Minibinder replacements against an Actinomycetes NUDIX domain-containing protein

Target: MARGAVGIEVIARAVVRTPDGLLLARMRGADWWFLPGGHVEPGEPVVAALVRELGEELGLTVPAPAMIGTVESAYVDDGQQRHEVNLVFAVDVADGEFVALEPHLEFGVVPVEALGDVEIRPATLGRAVRAWLDDARPFAVVLPAGQTA

Starting binder: LSVKKRARIILNRLALWVKKYGLDADIDELREKVANSEDYEYVVEKMKEIIEMIDPDDKDKETVEHVMEKVEELQERVEAGEAEAEEEEEEEEQ

Predicted complex (target, then binder):
């Protein structure tokens, strides 16, 4: 952490839609999923980070990602306080076939009707995405002003 | 997953490394060969050469090894004749 300040992580996330469902990522051995993507680097535009991360993880070419919402989350992970701002984009791909290019990640396609049967983290992001799939309304989810992490 | 699609995916990944590390490699030549379903053995050889040019930073060390494994898997499929079989299915008898 820089000079005693709690870092805020800016993360680009993709709702990757395939004909067979959403492509989700999982750490090898985990029993919960998350949206593909990754951290925005200093000086890097958010869309560039999304395109770079999807290319690195999956070899995807990402034309015209559409921003669909934001989700702020805070949580404790392995004893460490985390504070994230997730910038979420929709990405459509022609098929659900992928090569997992990162050794620590697994990917799976989850049919939209089965999303309620898997755990997506952070949970606020998973709920926002499921609602968005139903009504296509942009979302903004923020922490309450009085919340302490 | 077809030989053609596997090759395209791997080339997209390598293109990012060519840019990141400033490698002297012609990804567009390789993409064209894959698009025409030609010279997959040459394409695989060049993929390996590109990966071997990388002096990876800490972030990329494990991933470079992993992507080389994907290239070796692609090579096995090419050597087994899967690219030719996929092309021949377009014109079938009986």
């Amino acid at each position: 952490m820089a000079r005693g300040a709690v870092g805020i992580e800016v993360i680009a996330r993709a709702v990757v839609r395939t004909p067979d469902g959403l492509l989700l990522a999982r750490m090898r051995g985990a029993d919960w999923w998350f949206l593909p993507g990754g951290h925005v680097e200093p000086g890097e535009p958010v869309v560039a980070a999304l395109v770079r991360e999807l290319g690195e993880e999956l070899g995807l070419t990402v034309p015209a990602p559409a921003m669909i919402g934001t989700v702020e989350s805070a949580y404790v992970d392995d004893g460490q306080q985390r504070h994230e701002v997730n910038l979420v984009f929709a990405v459509d791909v022609a098929d659900g076939e992928f090569v997992a290019l990162e050794p620590h990640l697994e990917f799976g396609v989850v049919p939209v009707e089965a999303l309620g049967d898997v755990e997506i983290r952070p949970a606020t992001l998973g709920r926002a995405v499921r609602a968005w799939l139903d009504d296509a309304r942009p979302f903004a989810v923020v922490l309450p002003a009085g919340q302490t992490a | 997953l077809s030989v053609k699609k596997r090759a395209r995916i791997i080339l997209n990944r390598l293109a990012l490394w060519v840019k990141k590390y400033g490698l002297d490699a012609d990804i567009d030549e390789l993409r064209e060969k894959v698009a025409n379903s030609e010279d997959y053995e040459y394409v695989v050889e060049k993929m390996k050469e590109i990966i071997e040019m990388i002096d990876p930073d800490d972030k990329d060390k494990e991933t470079v090894e992993h992507v080389m494994e994907k290239v070796e898997e692609l090579q096995e499929r090419v050597e087994a004749g899967e690219a030719e079989a996929e092309e021949e299915e377009e014109e079938e008898e009986q």

Every structure here, and every gain or loss in binding, is computed rather than measured.

1. L1I/A35N. Binder L1, in the N-terminal loop, rests against target E97, while A35 in helix 2 has no lasting contact with the target. Verdict on this mutant: an improved binder, as predicted. I1 keeps E97 and also reaches target F98, and N35 stays out of the interface. The branched side chain may fit this target loop better, though neither replacement is tested alone. Both carry forward, and this design becomes the reference.

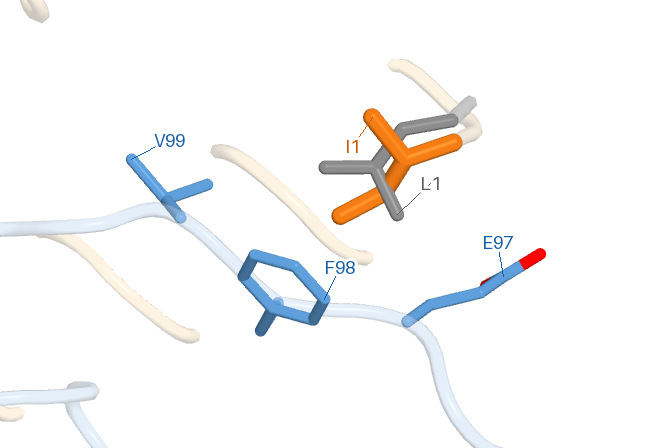
L1I beside target E97, F98 and V99, with the old side chain gray, the new one orange and target residues blue. In every panel, a dashed line is a polar contact in that particular model; some don't hold up in repeat predictions, and the text doesn't count them.

2. N12Y/L16N. In binder helix 1, N12 hydrogen-bonds to the backbone of target G59, and L16 lies against target G55 and E56. The short version: likely much worse binding. No reliable complex emerges. Glycines leave the target backbone exposed, and plausibly tyrosine is too bulky to bond there while asparagine covers it less well than leucine.

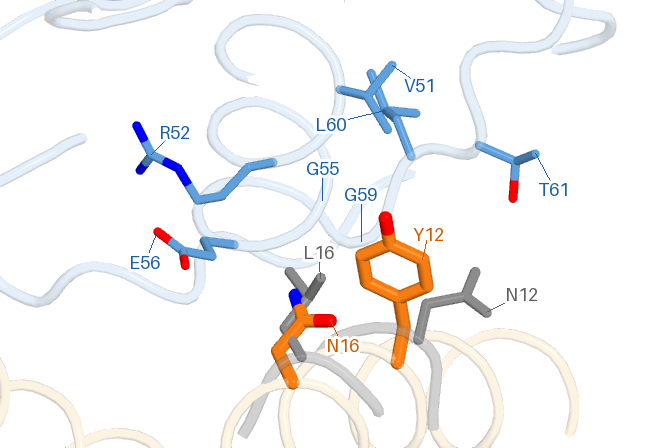
N12Y and L16N near target G55, E56, G59 and T61.

3. R13H/E62R. Binder R13, in helix 1, hydrogen-bonds to the backbone of target E56 and leans on E56 and L101. Binder E62, in helix 4, only grazes target P103. On a quick pass, the pair seems to hurt predicted binding badly. The binder's placement is uncertain. Histidine lacks arginine's reach and is mostly uncharged, which may matter, but the charge reversal at 62 could contribute too.

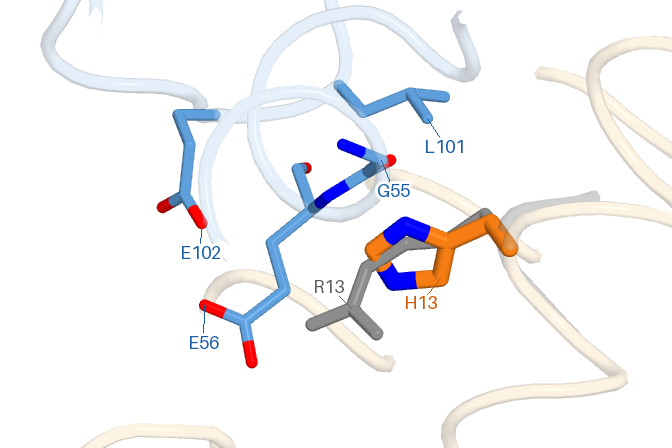
R13H among target G55, E56, L101 and E102.

4. K5E/K59I. Binder K5, in helix 1, forms a salt bridge with target D95, and binder K59, in helix 4, just brushes target E41. For this mutant, the predicted affinity declines steeply. There is no trustworthy pose to inspect. A glutamate facing target D95 and E97 would turn attraction into repulsion, a likelier cause than losing the marginal K59 contact.

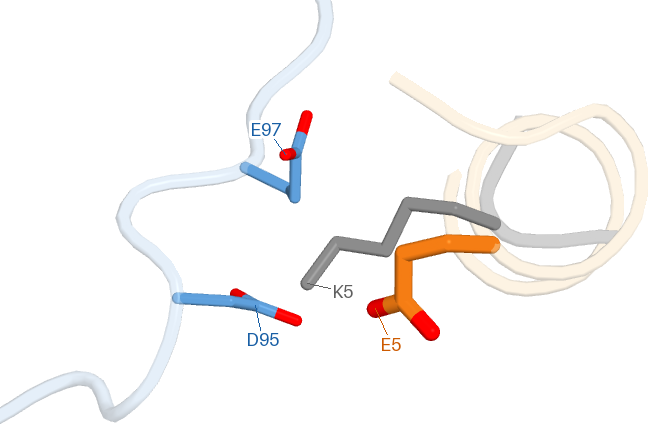
K5E next to target D95 and E97.

5. I1F/L16N. Binder I1 touches target E97 and F98, and L16 covers target G55 and E56. Computed verdict: a severely impaired binder. The complex is again unresolved. L16N is common to this mutant and mutant 2, which casts suspicion on losing the leucine and leaves the effect of F1 unknown.

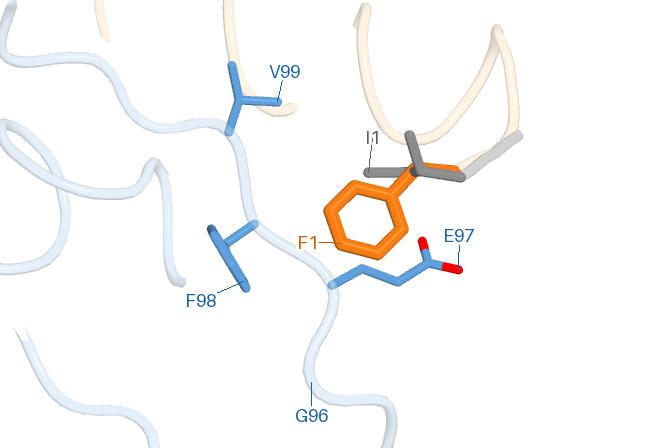
I1F alongside target G96, E97, F98 and V99.

6. I9L/R13E. Binder I9, in helix 1, sits against the hydrophobic target residues F98, V99 and L101, and R13 bonds to the target E56 backbone. In short, binding is likely far worse. No dependable pose is found. Glutamate cannot donate that hydrogen bond and would bring negative charge toward target E56 and E102. That could mask any effect of the subtler shape change at 9.

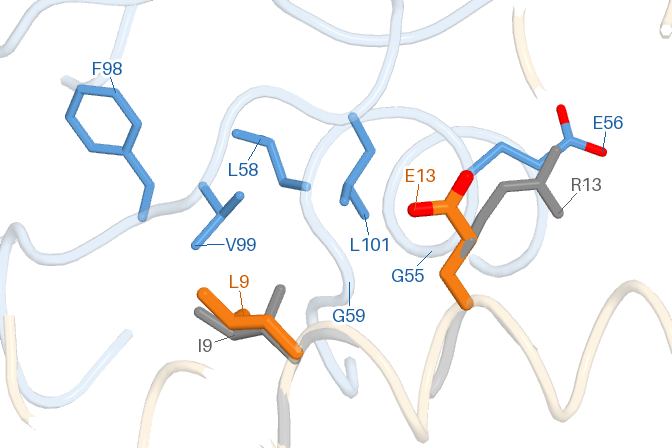
I9L and R13E, laid onto the reference pose, near target E56, F98, V99 and L101.

7. R13K/T63I. Binder R13 spans target E56 and L101, while T63 in helix 4 hydrogen-bonds to target E102 and touches P103. At first look, these replacements seem to do serious harm to modelled binding. The binder finds no convincing position. Lysine keeps the charge but lacks arginine's flat, branched tip, and isoleucine has no hydroxyl to offer E102. Either loss could be responsible.

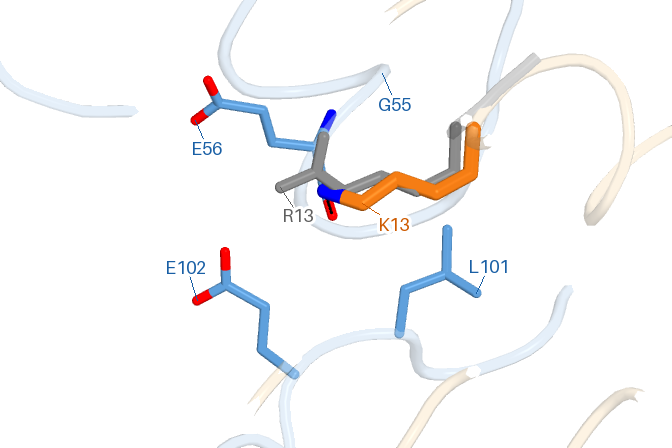
R13K with target G55, E56, L101 and E102.

8. L16E/E62M. Binder L16 lies over target G55 and E56, and E62 skims target P103. The expected affinity drops sharply. The model gives no reliable arrangement. As with asparagine, a polar side chain replaces the leucine, this time putting an acid near target E56. Position 16 probably prefers nonpolar cover, although M62 may share the blame.

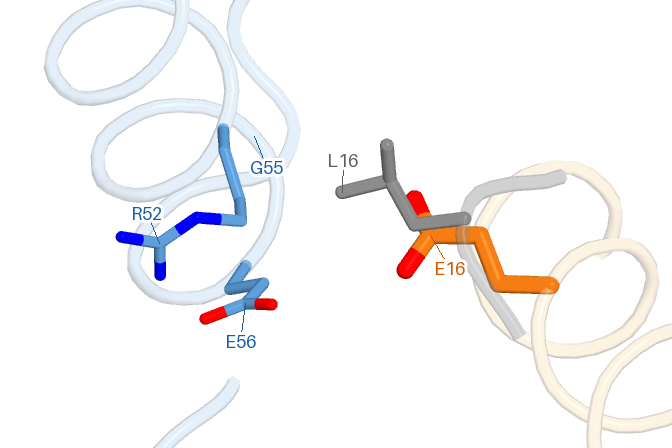
L16E near target R52, G55 and E56.

9. R6L/R13K. Binder R6, in helix 1, rests on target V99, and R13 holds the target E56 backbone and L101. The predicted verdict is a heavily impaired binder. L6 hardly reaches V99. K13 keeps the backbone bond and both packing contacts, and adds a salt bridge to target E102. Elsewhere, binder K5 gains contact with target E97 and binder H66 loses E102. These contacts do not readily explain so large a drop. Thinner packing at 6 may contribute, or arginine's shape at 13 may matter beyond its charge and hydrogen bond.

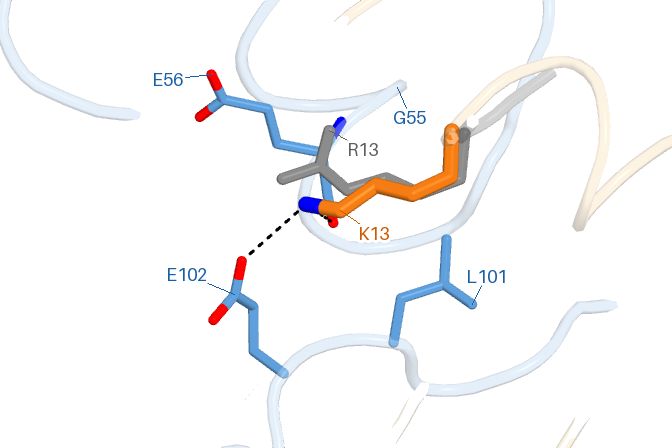
R13K shown against target G55, E56, L101 and E102.

10. I1L/R13Y. Binder I1 meets target E97 and F98, and R13 meets target E56 and L101. The short version: binding is likely much weaker. No credible pose results. Leucine at 1 is compatible with the starting complex, so the likelier culprit is the rigid, uncharged tyrosine standing in for arginine.

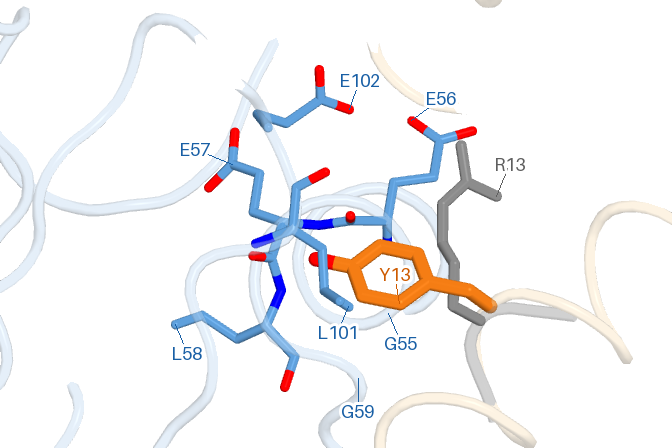
R13Y, laid onto the reference pose, near target G55, E56, L101 and E102.

11. I1S/K70P. Binder I1 contacts target E97 and F98, and K70 in helix 4 lies against target V99. A quick pass suggests a large loss of predicted binding. S1 has no lasting target contact, while P70 still touches V99. Binder K5 gains contact with target E97, R6 forms a salt bridge to it, and N12 bonds to target T61, but binder I9 loses target L101. Reduced hydrophobic contact and proline's strain on the helix may outweigh the polar gains.

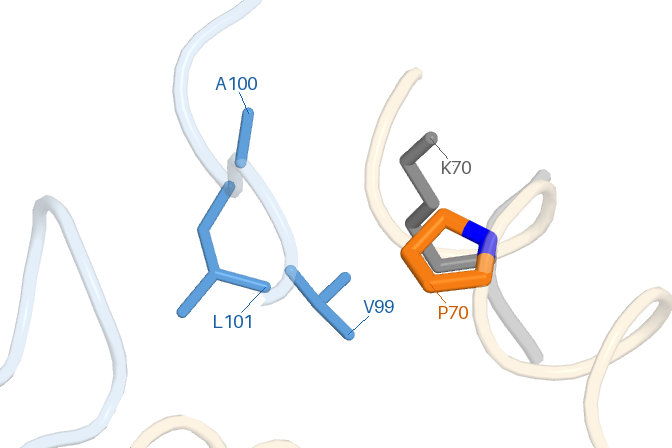
K70P beside target V99, A100 and L101.

12. R6F/H66F. Binder R6 rests on target V99. Binder H66, in helix 4, hydrogen-bonds to the backbone of target A100 and lies along L101, E102 and P103. For this mutant, the computed affinity improves. F6 keeps V99, and F66 keeps the packing from L101 to P103 without the hydrogen bond. Binder K5 now touches target E97 and bonds to its backbone. Broad nonpolar rings probably suit this largely hydrophobic loop, and would cover more of it than the leucine tried at 6. Their separate contributions are unknown, and both carry forward into the new reference.

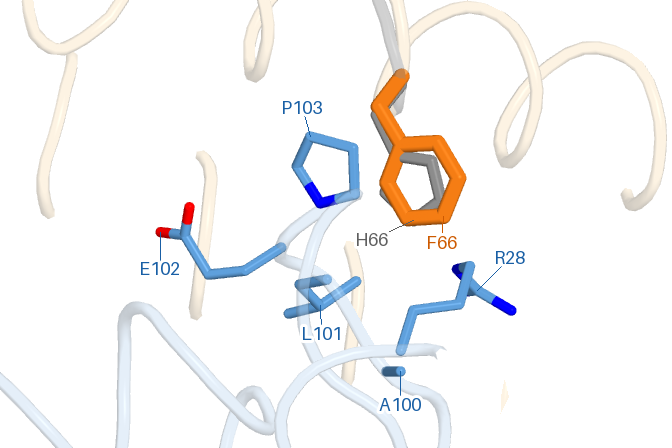
H66F with target R28, A100, L101, E102 and P103.

13. N12Q/R13A. Binder N12 and R13 hydrogen-bond to the backbones of target G59 and E56, respectively. Verdict from the model: a greatly impaired binder. Q12 still touches G59 but makes no bond to it, and A13 only brushes target G55 and L101. Losing both backbone bonds, along with arginine's packing, is the likely cause.

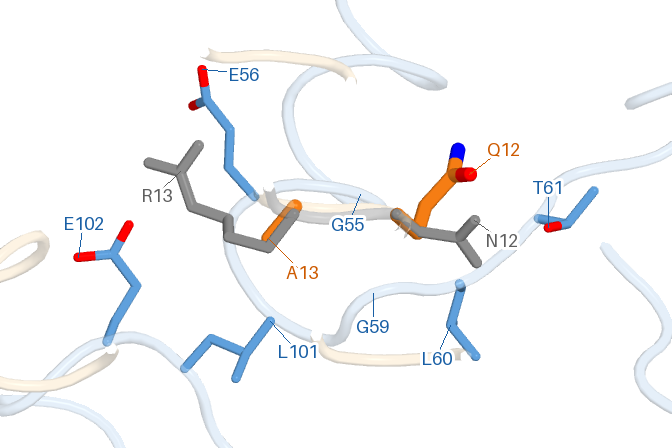
N12Q and R13A near target G55, E56, G59 and L101.

14. V67Y/K70I. In binder helix 4, V67 grazes target L101 and K70 lies against target V99. In brief, much worse binding is likely. Y67 still makes only slight contact, and I70 shifts to L101. Binder K5 trades its backbone bond to target E97 for a salt bridge, I9 leaves target V99 and gains G59, and N12 loses its bond to G59. The altered bulk on helix 4 may unsettle the seating of helix 1.

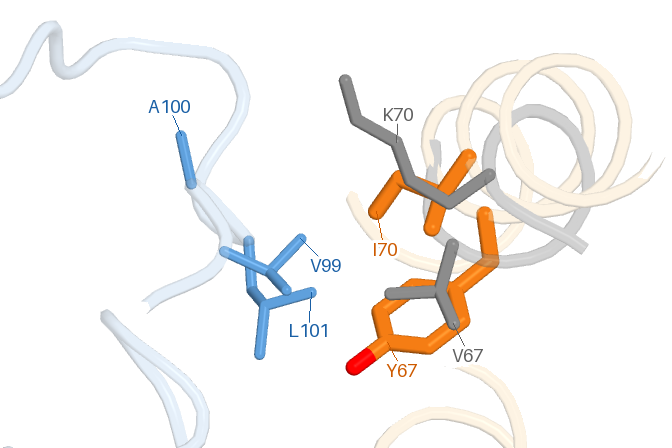
V67Y and K70I beside target V99, A100 and L101.

15. R13S/F66E. Binder R13 engages target E56 and L101, and F66 covers target L101 through P103. On a quick look, the pair seems to cost a great deal of predicted binding. The binder adopts a different pose, with S13 hydrogen-bonded to target H104 and E66 in a salt bridge with target R28. Removing two large side chains from around L101 probably undoes the original fit, and the new polar contacts appear not to compensate.

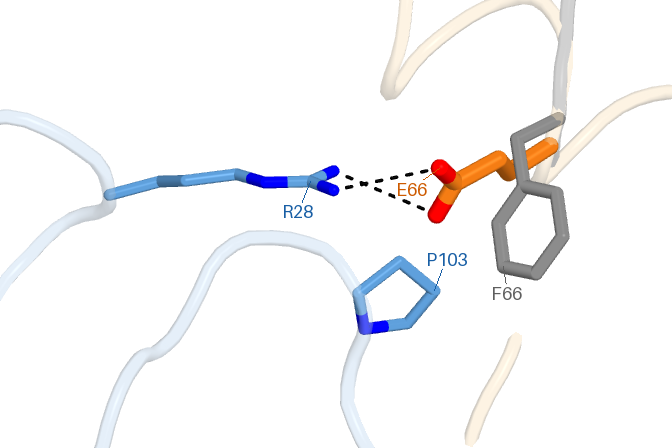
F66E near target R28 and P103, with the old binder laid onto the new pose.

16. S2D/N12L. Binder S2, in the N-terminal loop, lightly touches target E97, and N12 bonds to the target G59 backbone. The modelled affinity falls markedly. D2 makes no lasting contact, and L12 lies against target G55 and G59 but cannot supply the hydrogen bond. Together with the tyrosine and glutamine mutants, this suggests that 12 needs a short polar side chain, though an added acid near E97 may also hurt.

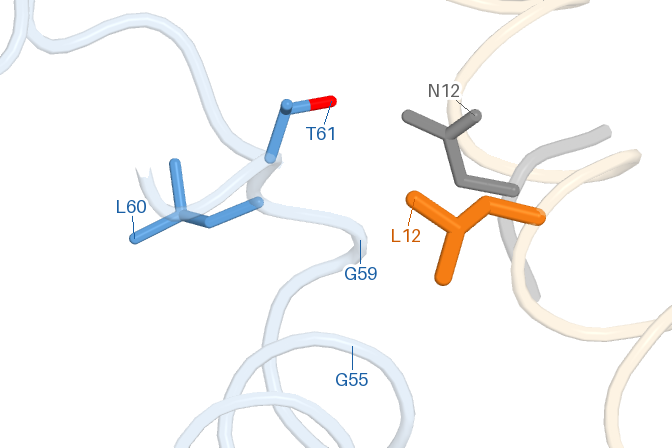
N12L near target G55, G59, L60 and T61.

The best design is mutant 12, which carries L1I/R6F/A35N/H66F and is predicted, with a confidently modelled interface, to bind far better than the start.

Final binder: ISVKKFARIILNRLALWVKKYGLDADIDELREKVNNSEDYEYVVEKMKEIIEMIDPDDKDKETVEFVMEKVEELQERVEAGEAEAEEEEEEEEQ

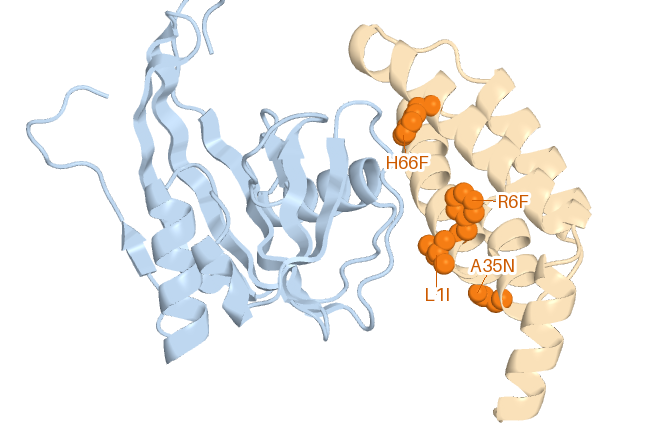
The final complex, with the target pale blue, the binder pale orange and side chains that differ from the start as orange spheres.

The predictions favor a binder that covers the target's V99 to P103 loop with nonpolar surface and hydrogen-bonds to the exposed backbone at E56 and G59. Binder F6, I9 and F66 provide that cover, helped by K70 against target V99 and I1 against target E97. In helix 1, the favored residues are a short amide at 12 for target G59, arginine at 13 for target E56 and L101, and leucine at 16 over target G55 and E56. Around the edge, positive K5 pairs with target D95, and polar T63 and E62 bond to target E102 and H104.

The predictions disfavor acids at binder positions 5, 13, 16 and 66, longer or bulkier residues at 12, proline at 70, and added bulk at 67 combined with isoleucine at 70. Every mutant lacking R13 fares far worse, even with lysine in its place. Because replacements are always paired, these preferences remain inferences, best supported at 12, 13 and 16, where the pattern recurs.